Designing an antibody Fv against ketohydroxyglutarate aldolase

The starting design is an antibody Fv modelled against ketohydroxyglutarate aldolase from Cyanophyceae, possibly a single domain of it.

Target sequence: MSDEQVQHIIVTVDDRNISVIPSIVAALESAGMKVEQVLPVIGIVTGEVSQSKLEELKSVPGVASVEIDRQMRAI

Starting design: VH: QVQLVQSGAEVKKPGSSVKVSCKASGYTFTNDTISWVRQAPGQGLEYLGIINPRYGTANYNEKFKGRVTITADKSTSTAYMELSSLRSEDTAVYYCARTGIRRYYGDYGLDVWGQGTMVTVSS VL: DVVMTQSPLSLPVTLGQPASISCRSSQSLDFGLGRIELYWFQQRPGQSPRRLIYEGSNRASGVPDRFSGSGSGTDFTLKISRVEAEDVGVYYCMQDLTQPITFGQGTKLEIK

Computed backbone of the complex, before any changes:
Amino acid sequence: MSDEQVQHIIVTVDDRNISVIPSIVAALESAGMKVEQVLPVIGIVTGEVSQSKLEELKSVPGVASVEIDRQMRAI
Amino acid sequence: QVQLVQSGAEVKKPGSSVKVSCKASGYTFTNDTISWVRQAPGQGLEYLGIINPRYGTANYNEKFKGRVTITADKSTSTAYMELSSLRSEDTAVYYCARTGIRRYYGDYGLDVWGQGTMVTVSS
Amino acid sequence: DVVMTQSPLSLPVTLGQPASISCRSSQSLDFGLGRIELYWFQQRPGQSPRRLIYEGSNRASGVPDRFSGSGSGTDFTLKISRVEAEDVGVYYCMQDLTQPITFGQGTKLEIK
């Protein structure tokens, strides 16, 4: 792969899957996410992923959303 | 500067409710979470709950038996914590604290705290 | 609930000397993948708590390098290499692995 842009992302886990967050994080890592922070109590996982793998993360079972974390323009 | 400014001290009677506000400035309110933590006089820290203002989703410490409600108003960048059926044991300083989840905007885990709001429950 | 037990609860220290605070959790705080869901906070007299260490050993932005966190599993340590007058306060460990978030009882650091 050529230079693929790395994105910092926020993954939100489905409410029903908060108790199994460790297995979801393992699946996210297997799909190419480099996990930086886990906030299990509210189902948030943050980290980095190459742009080309972003859509694969959305299909990981238990993931409710994936959003790109960008620097704030309003500042 | 990132700042959380809380409402002023309150004196309440047992059985009433209190609603403490926490106004955020210096960052985009919907980018990070807000937690609520209290500290009874001379005591340690006790977690009440957390809210993600972007989605309005909250999670609570079940110890409070549904007495706590945490909400967020995106239009005013303000989080609220309401504690009902107050008891004398609820006398404490109540803090809001941001949990940074955005790499470029904040640090992880309760990185900015409000100044605290003293709530006194007395008969 | 995960019980967080600190020792000592009172820690008098001579200026310039090291300090060490222990935190023990009732269950492992290892999340997996090298992650540890343990945090350290400082509360100076009359002030709000301030985060020192996140995820076991990472120093928060603006925290002096004389503070360090270590440990894994159920046993964790906060160390101050040389205590300064501004370090007076109460130190708390915290876990956020499972609901509810729980704190240790606090360790009061004083200059003797």
């Amino acid at each position: 792969m050529s230079d693929e842009q790395v994105q910092h992302i926020i993954v939100t886990v489905d409410d029903r899957n908060i108790s199994v967050i460790p297995s979801i994080v393992a699946a996210l890592e297997s799909a190419g996410m480099k996990v930086e922070q886990v906030l299990p109590v509210i189902g948030i996982v943050t980290g980095e992923v190459s742009q080309s793998k972003l859509e694969e993360l959305k299909s990981v079972p238990g993931v409710a959303s994936v959003e790109i974390d960008r620097q704030m323009r309003a500042i | 500067q990132v700042q959380l400014v809380q409402s002023g001290a309150e004196v309440k009677k047992p059985g009433s409710s209190v609603k403490v506000s926490c106004k955020a400035s210096g960052y985009t309110f919907t980018n990070d979470t807000i937690s609520w933590v209290r500290q009874a006089p001379g005591q340690g820290l006790e977690y009440l709950g957390i809210i993600n203002p972007r989605y309005g989703t909250a999670n609570y410490n079940e110890k409070f038996k549904g007495r706590v409600t945490i909400t967020a108003d995106k239009s005013t960048s303000t989080a609220y914590m309401e504690l009902s059926s107050l008891r004398s044991e609820d006398t404490a300083v109540y803090y809001c604290a941001r949990t940074g989840i955005r790499r470029y905007y904040g640090d992880y885990g309760l990185d900015v705290w409000g100044q605290g709001t003293m709530v006194t429950v007395s008969s | 609930d995960v019980v967080m037990t600190q020792s000592p609860l009172s820690l008098p220290v001579t200026l310039g000397q090291p300090a060490s605070i222990s935190c023990r959790s009732s269950q492992s705080l290892d999340f997996g993948l090298g992650r540890i869901e343990l945090y350290w906070f400082q509360q100076r007299p009359g002030q709000s708590p301030r985060r020192l260490i996140y995820e076991g050993s990472n120093r928060a932005s603006g925290v002096p390098d004389r503070f360090s966190g270590s440990g894994s599993g159920t046993d964790f340590t906060l160390k101050i290499s040389r205590v300064e007058a501004e370090d007076v306060g109460v130190y708390y460990c915290m876990q956020d692995l499972t609901q509810p978030i729980t704190f240790g009882q606090g360790t009061k650091l004083e200059i003797k």

Residues are numbered sequentially along each chain, not by an antibody scheme. VL CDR-L1 lies across a target helix and the neighbouring strand, while CDR-L3 meets target V41. VH CDR-H2 and CDR-H3 cover target L39, I42 and I44 and bring arginines up to acidic target residues, including E67 and D69. All structures and binding outcomes here are computational estimates, and none has been measured. Each variant is compared with the working design, the best up to that point.

Does VL Q99->F make the predicted association less stable? Yes. In CDR-L3, the glutamine rests against target V41 and hydrogen-bonds to its backbone. Phenylalanine cannot make that bond, which may explain the loss, though the variant has no reliable modelled position. Glutamine stays.

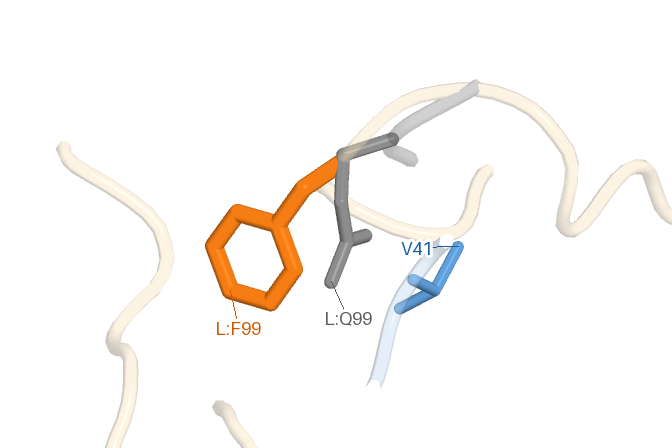
VL Q99->F beside target V41, with the old side chain gray, the new one orange and the target blue. In every panel, a dashed line is a polar contact in that particular model; a bond that most other predictions lack is treated as absent in the text.

Is VL R35->D a predicted gain, loss or wash? A loss. This CDR-L1 arginine hydrogen-bonds to the backbone of target V35 and E36. The variant's placement is uncertain, but aspartate plausibly suffers from bringing negative charge near target E36. The change is dropped.

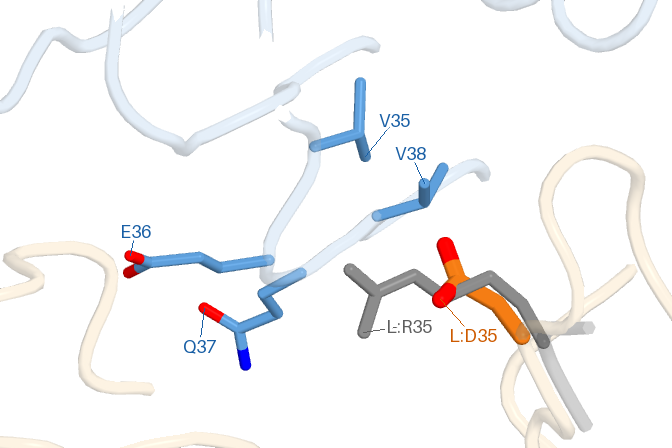
VL R35->D, overlaid on the earlier pose, with target V35, E36, Q37 and V38.

In what direction, if any, does VL F31->S move predicted binding? Downward. The CDR-L1 phenylalanine covers a hydrophobic patch of target I21, P22, V25, V38 and P40. Serine is probably too small and polar to replace it, although its own contacts are unresolved. Phenylalanine stays.

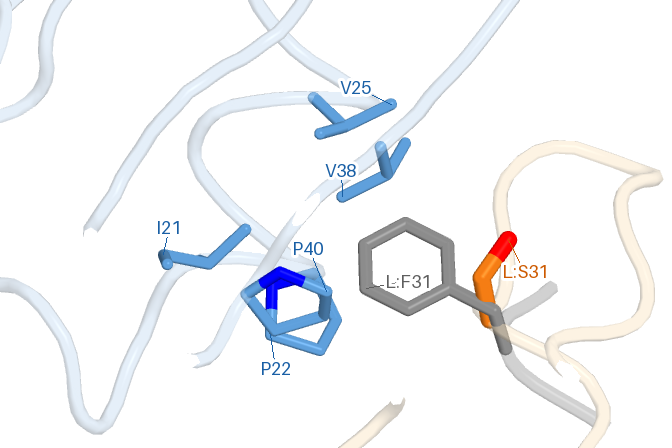
VL F31->S, overlaid on the earlier pose, with target I21, P22, V25, V38 and P40.

Should the design bind better or worse after VH I50->L and R54->E? Worse, by the prediction. In CDR-H2, the isoleucine touches target I42 and the arginine forms a salt bridge with target E67. Reversing that charge could cause repulsion, but without a dependable structure or separate tests, neither change takes the blame. Both are dropped.

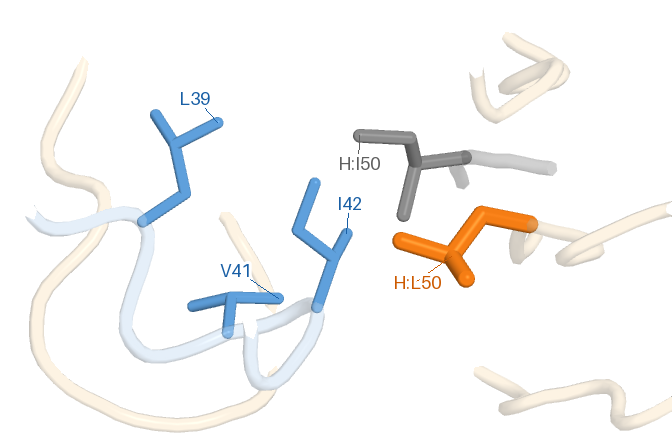
VH I50->L with target L39, V41 and I42.

Does VH Y108->H destabilize the modelled complex? No, stability is about the same. At this CDR-H3 position, histidine keeps tyrosine's contact with target Q37 but loses the hydrogen bond to target E36, suggesting that the bond contributes little. The working design keeps tyrosine.

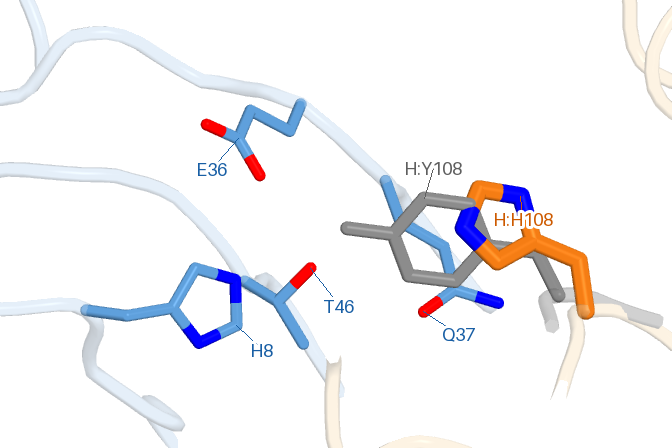
VH Y108->H with target H8, E36, Q37 and T46.

A quick check on VH R103->P and Y104->G with VL Q99->W: gain, loss or wash? A predicted loss. The CDR-H3 arginine pairs with target E36 and E48, the tyrosine lies against target Q71, and the glutamine bonds to target V41. The replacements remove charge and hydrogen-bonding groups and may reshape CDR-H3, but the variant cannot be placed reliably and their effects cannot be separated. None is kept.

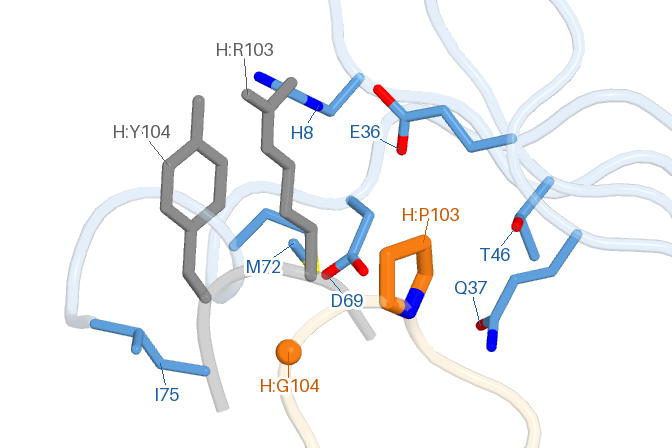
VH R103->P and Y104->G with target residues including H8, E36, D69 and M72.

Which way does computed binding move with VH T99->L, Y105->W and Y108->K? It stays roughly put. The original CDR-H3 residues meet target L39, M72, and E36 with Q37, respectively. The new arrangement is too uncertain for contacts to explain the tie, and the working design stands.

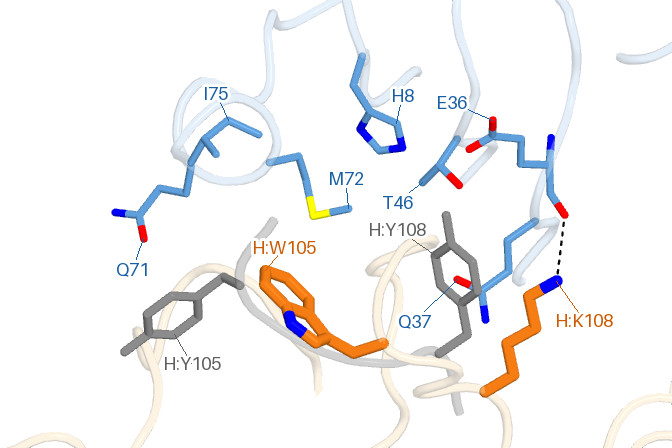
VH Y108->K and Y105->W with target residues including E36, Q37, Q71 and M72.

Is binding expected to be better or worse after VH T33->Y? Better. The CDR-H1 threonine only grazes target L39 and I44, whereas tyrosine settles against target I42. Its larger ring probably covers this hydrophobic surface more fully, even though VH T99 loses its packing with target L39. The change joins the working design.

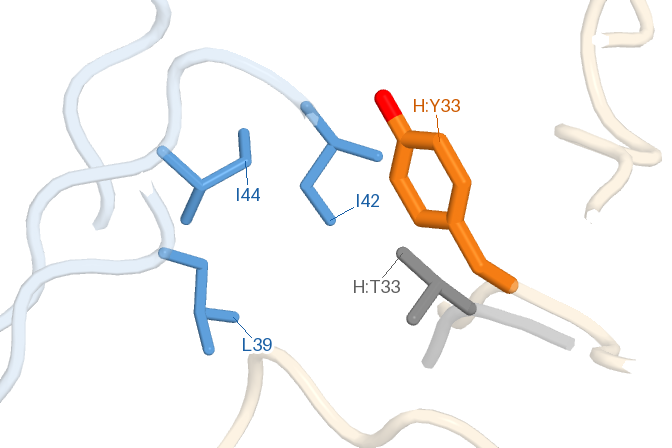
VH T33->Y with target L39, I42 and I44.

Does VL E37->Y weaken the predicted association? No, it is about the same. The CDR-L1 glutamate touches target P40; tyrosine keeps that contact, leans on target V38 and hydrogen-bonds to its backbone. Losses elsewhere may offset this, including VH I101 against target I44 and the salt bridge from VH R103 to target E36. The variant is set aside.

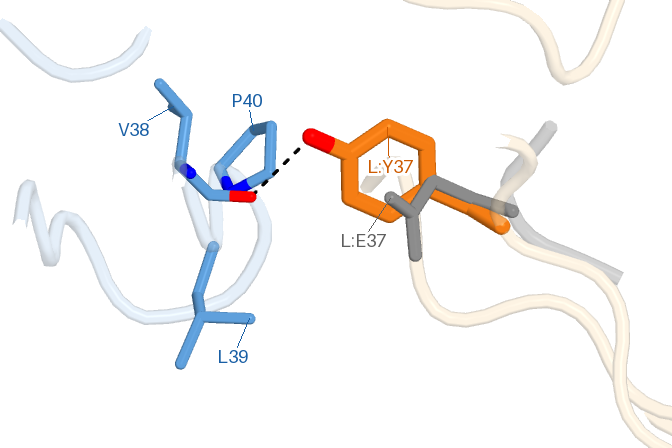
VL E37->Y with target V38, L39 and P40, the old binder overlaid on the new pose.

Gain, loss or wash for VL R35->I? A predicted gain, and it is carried forward. Isoleucine gives up arginine's hydrogen bonds to the backbone of target V35 and E36 and sits against target Q37. Those bonds therefore seem dispensable, and aspartate's earlier trouble more likely reflects its charge or poor packing.

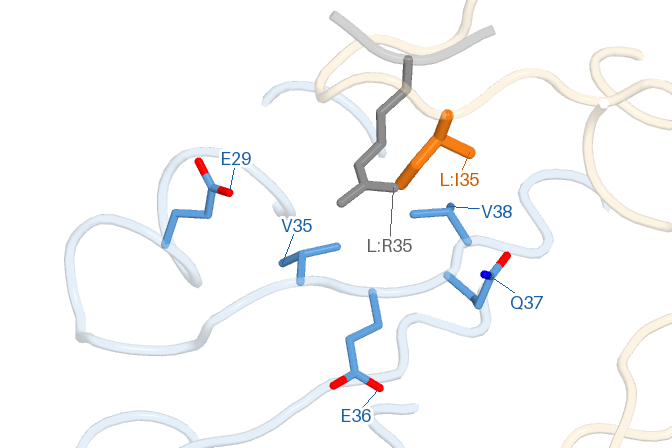
VL R35->I with target E29, V35, E36, Q37 and V38.

In what direction do VH G100->L and VL Q99->L move modelled binding? Downward. In CDR-H3, leucine merely brushes target L39, as glycine does. In CDR-L3, leucine still touches target V41 but loses the backbone hydrogen bond. That loss fits the other VL Q99 replacements, though this pair does not isolate it. Neither change is kept.

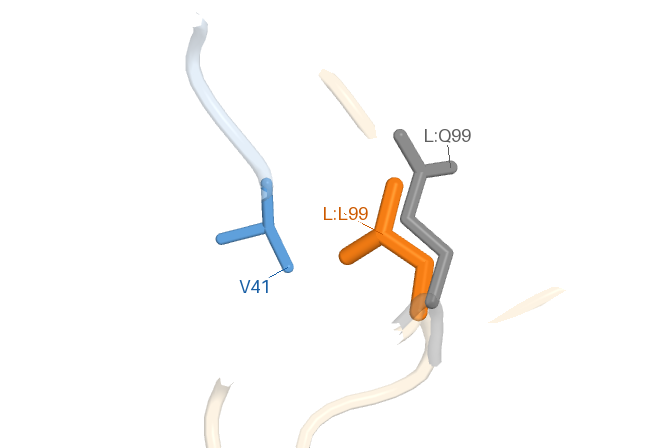
VL Q99->L with target V41.

Would the design bind better or worse after VL G32->I? Far worse, as computed. The CDR-L1 glycine has no consistent target contact, while isoleucine reaches target P22 and V25. However, the binder shifts and VH R103 loses its salt bridge with target E36, so the added bulk may disturb this design's overall fit. The variant is dropped.

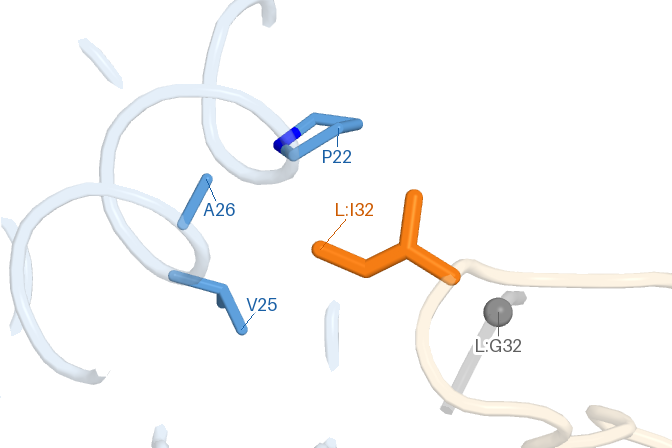
VL G32->I with target P22, V25 and A26.

Does VH Y105->P make the modelled association less stable? No, it is much the same. In the current design this CDR-H3 tyrosine has no lasting hold on the target, and neither does proline, so there is probably little to lose. Tyrosine stays.

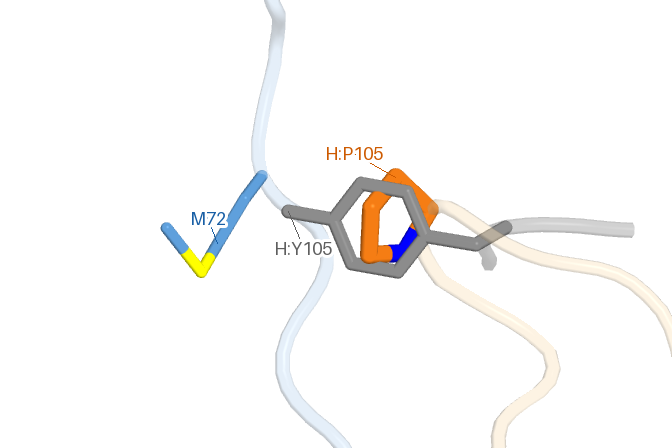
VH Y105->P with target M72.

Does VL F31->T come out as a gain, loss or wash? A large predicted loss. Threonine, like serine, leaves the binder's position unresolved. Both results suggest that the patch around target I21, P22 and P40 needs a broad hydrophobic side chain. Phenylalanine is retained.

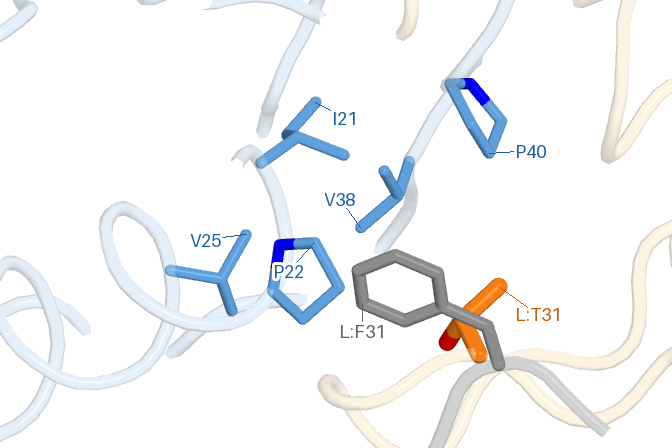
VL F31->T, overlaid on the earlier pose, with target I21, P22, V25, V38 and P40.

Where, if anywhere, does VL N58->L move predicted binding? It stays about level. The CDR-L2 asparagine only skims target Q37 and leucine makes no regular contact, so the position appears peripheral. The working design is unchanged.

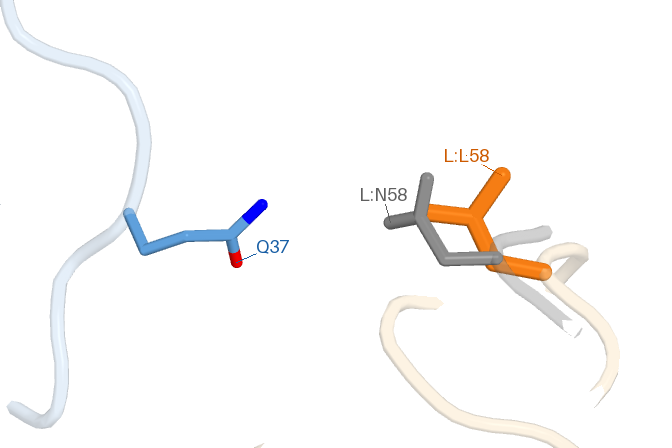
VL N58->L with target Q37.

Is binding better or worse after VH T99->F and Y104->I with VL G32->I? Better, in the prediction, and all three are kept. In CDR-H3, phenylalanine covers target L39, V41 and I42, where threonine hardly reaches I42, and position 104 trades target D69 and Q71 for M72. VL I32 adds contacts with target P22, V25 and V38. The binder shifts, and at target E67 a hydrogen bond from VH Y55 appears as the salt bridge from VH R102 goes. Since VL G32->I alone fares far worse, the VH changes may accommodate it or outweigh its cost; no single change can be credited.

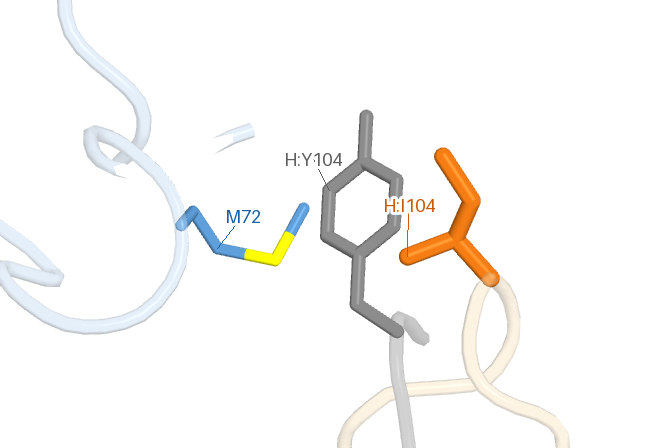
VH Y104->I with target M72, the old binder overlaid on the new pose.

Do VH Y108->V and VL E37->Y make the predicted association less stable? No, it becomes more stable, and both are kept. VH position 108 leaves target L39 and only brushes target Q37. VL Y37 turns glutamate's faint contacts with target V38 and P40 into close packing and a hydrogen bond to the V38 backbone. This tyrosine was neutral earlier, so the gain may depend on the valine, the intervening changes or both.

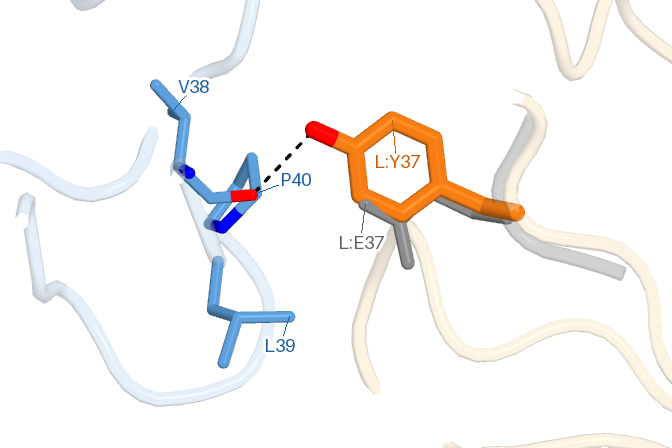
VL E37->Y with target V38, L39 and P40.

That variant is the best overall, with predicted binding far better than the start and a confidently modelled interface. It carries VH T33->Y, T99->F, Y104->I and Y108->V, and VL G32->I, R35->I and E37->Y.

Final design: VH: QVQLVQSGAEVKKPGSSVKVSCKASGYTFTNDYISWVRQAPGQGLEYLGIINPRYGTANYNEKFKGRVTITADKSTSTAYMELSSLRSEDTAVYYCARFGIRRIYGDVGLDVWGQGTMVTVSS VL: DVVMTQSPLSLPVTLGQPASISCRSSQSLDFILGIIYLYWFQQRPGQSPRRLIYEGSNRASGVPDRFSGSGSGTDFTLKISRVEAEDVGVYYCMQDLTQPITFGQGTKLEIK

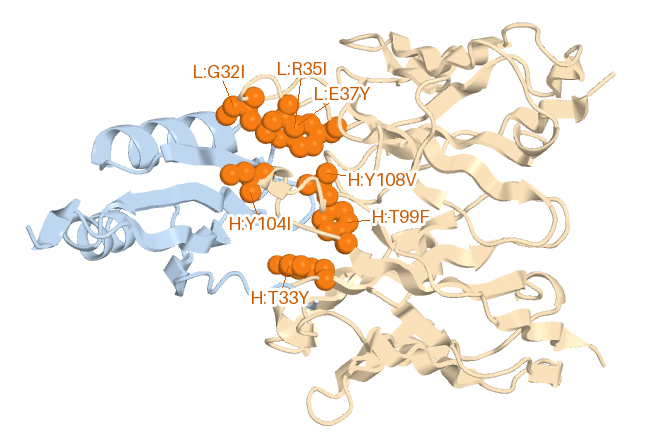
The final complex, with the target pale blue, the binder pale orange and side chains that differ from the start as orange spheres.

What does this target want from a binder? The predictions favor broad hydrophobic cover of its helix around I21 and P22 and its stretch from V38 to I44. Aromatic rings at VL F31 and VH Y33 have the clearest support, while VH F99 and VL Y37 appear in favorable combinations. They also favor hydrogen bonds to exposed target backbone, especially from VL Q99 to V41, and isoleucine over either charged residue tried at VL position 35. Around this core, the final model pairs VH R54, R102 and D107 with oppositely charged target E67, D69 and R73, respectively.

The predictions disfavor small polar residues at VL position 31, aspartate at VL position 35, hydrophobic replacements for VL Q99 and, less certainly, an acid at VH position 54. Isoleucine at VL position 32 fares well only alongside CDR-H3 changes, so an added contact is best judged by how the whole interface settles around it.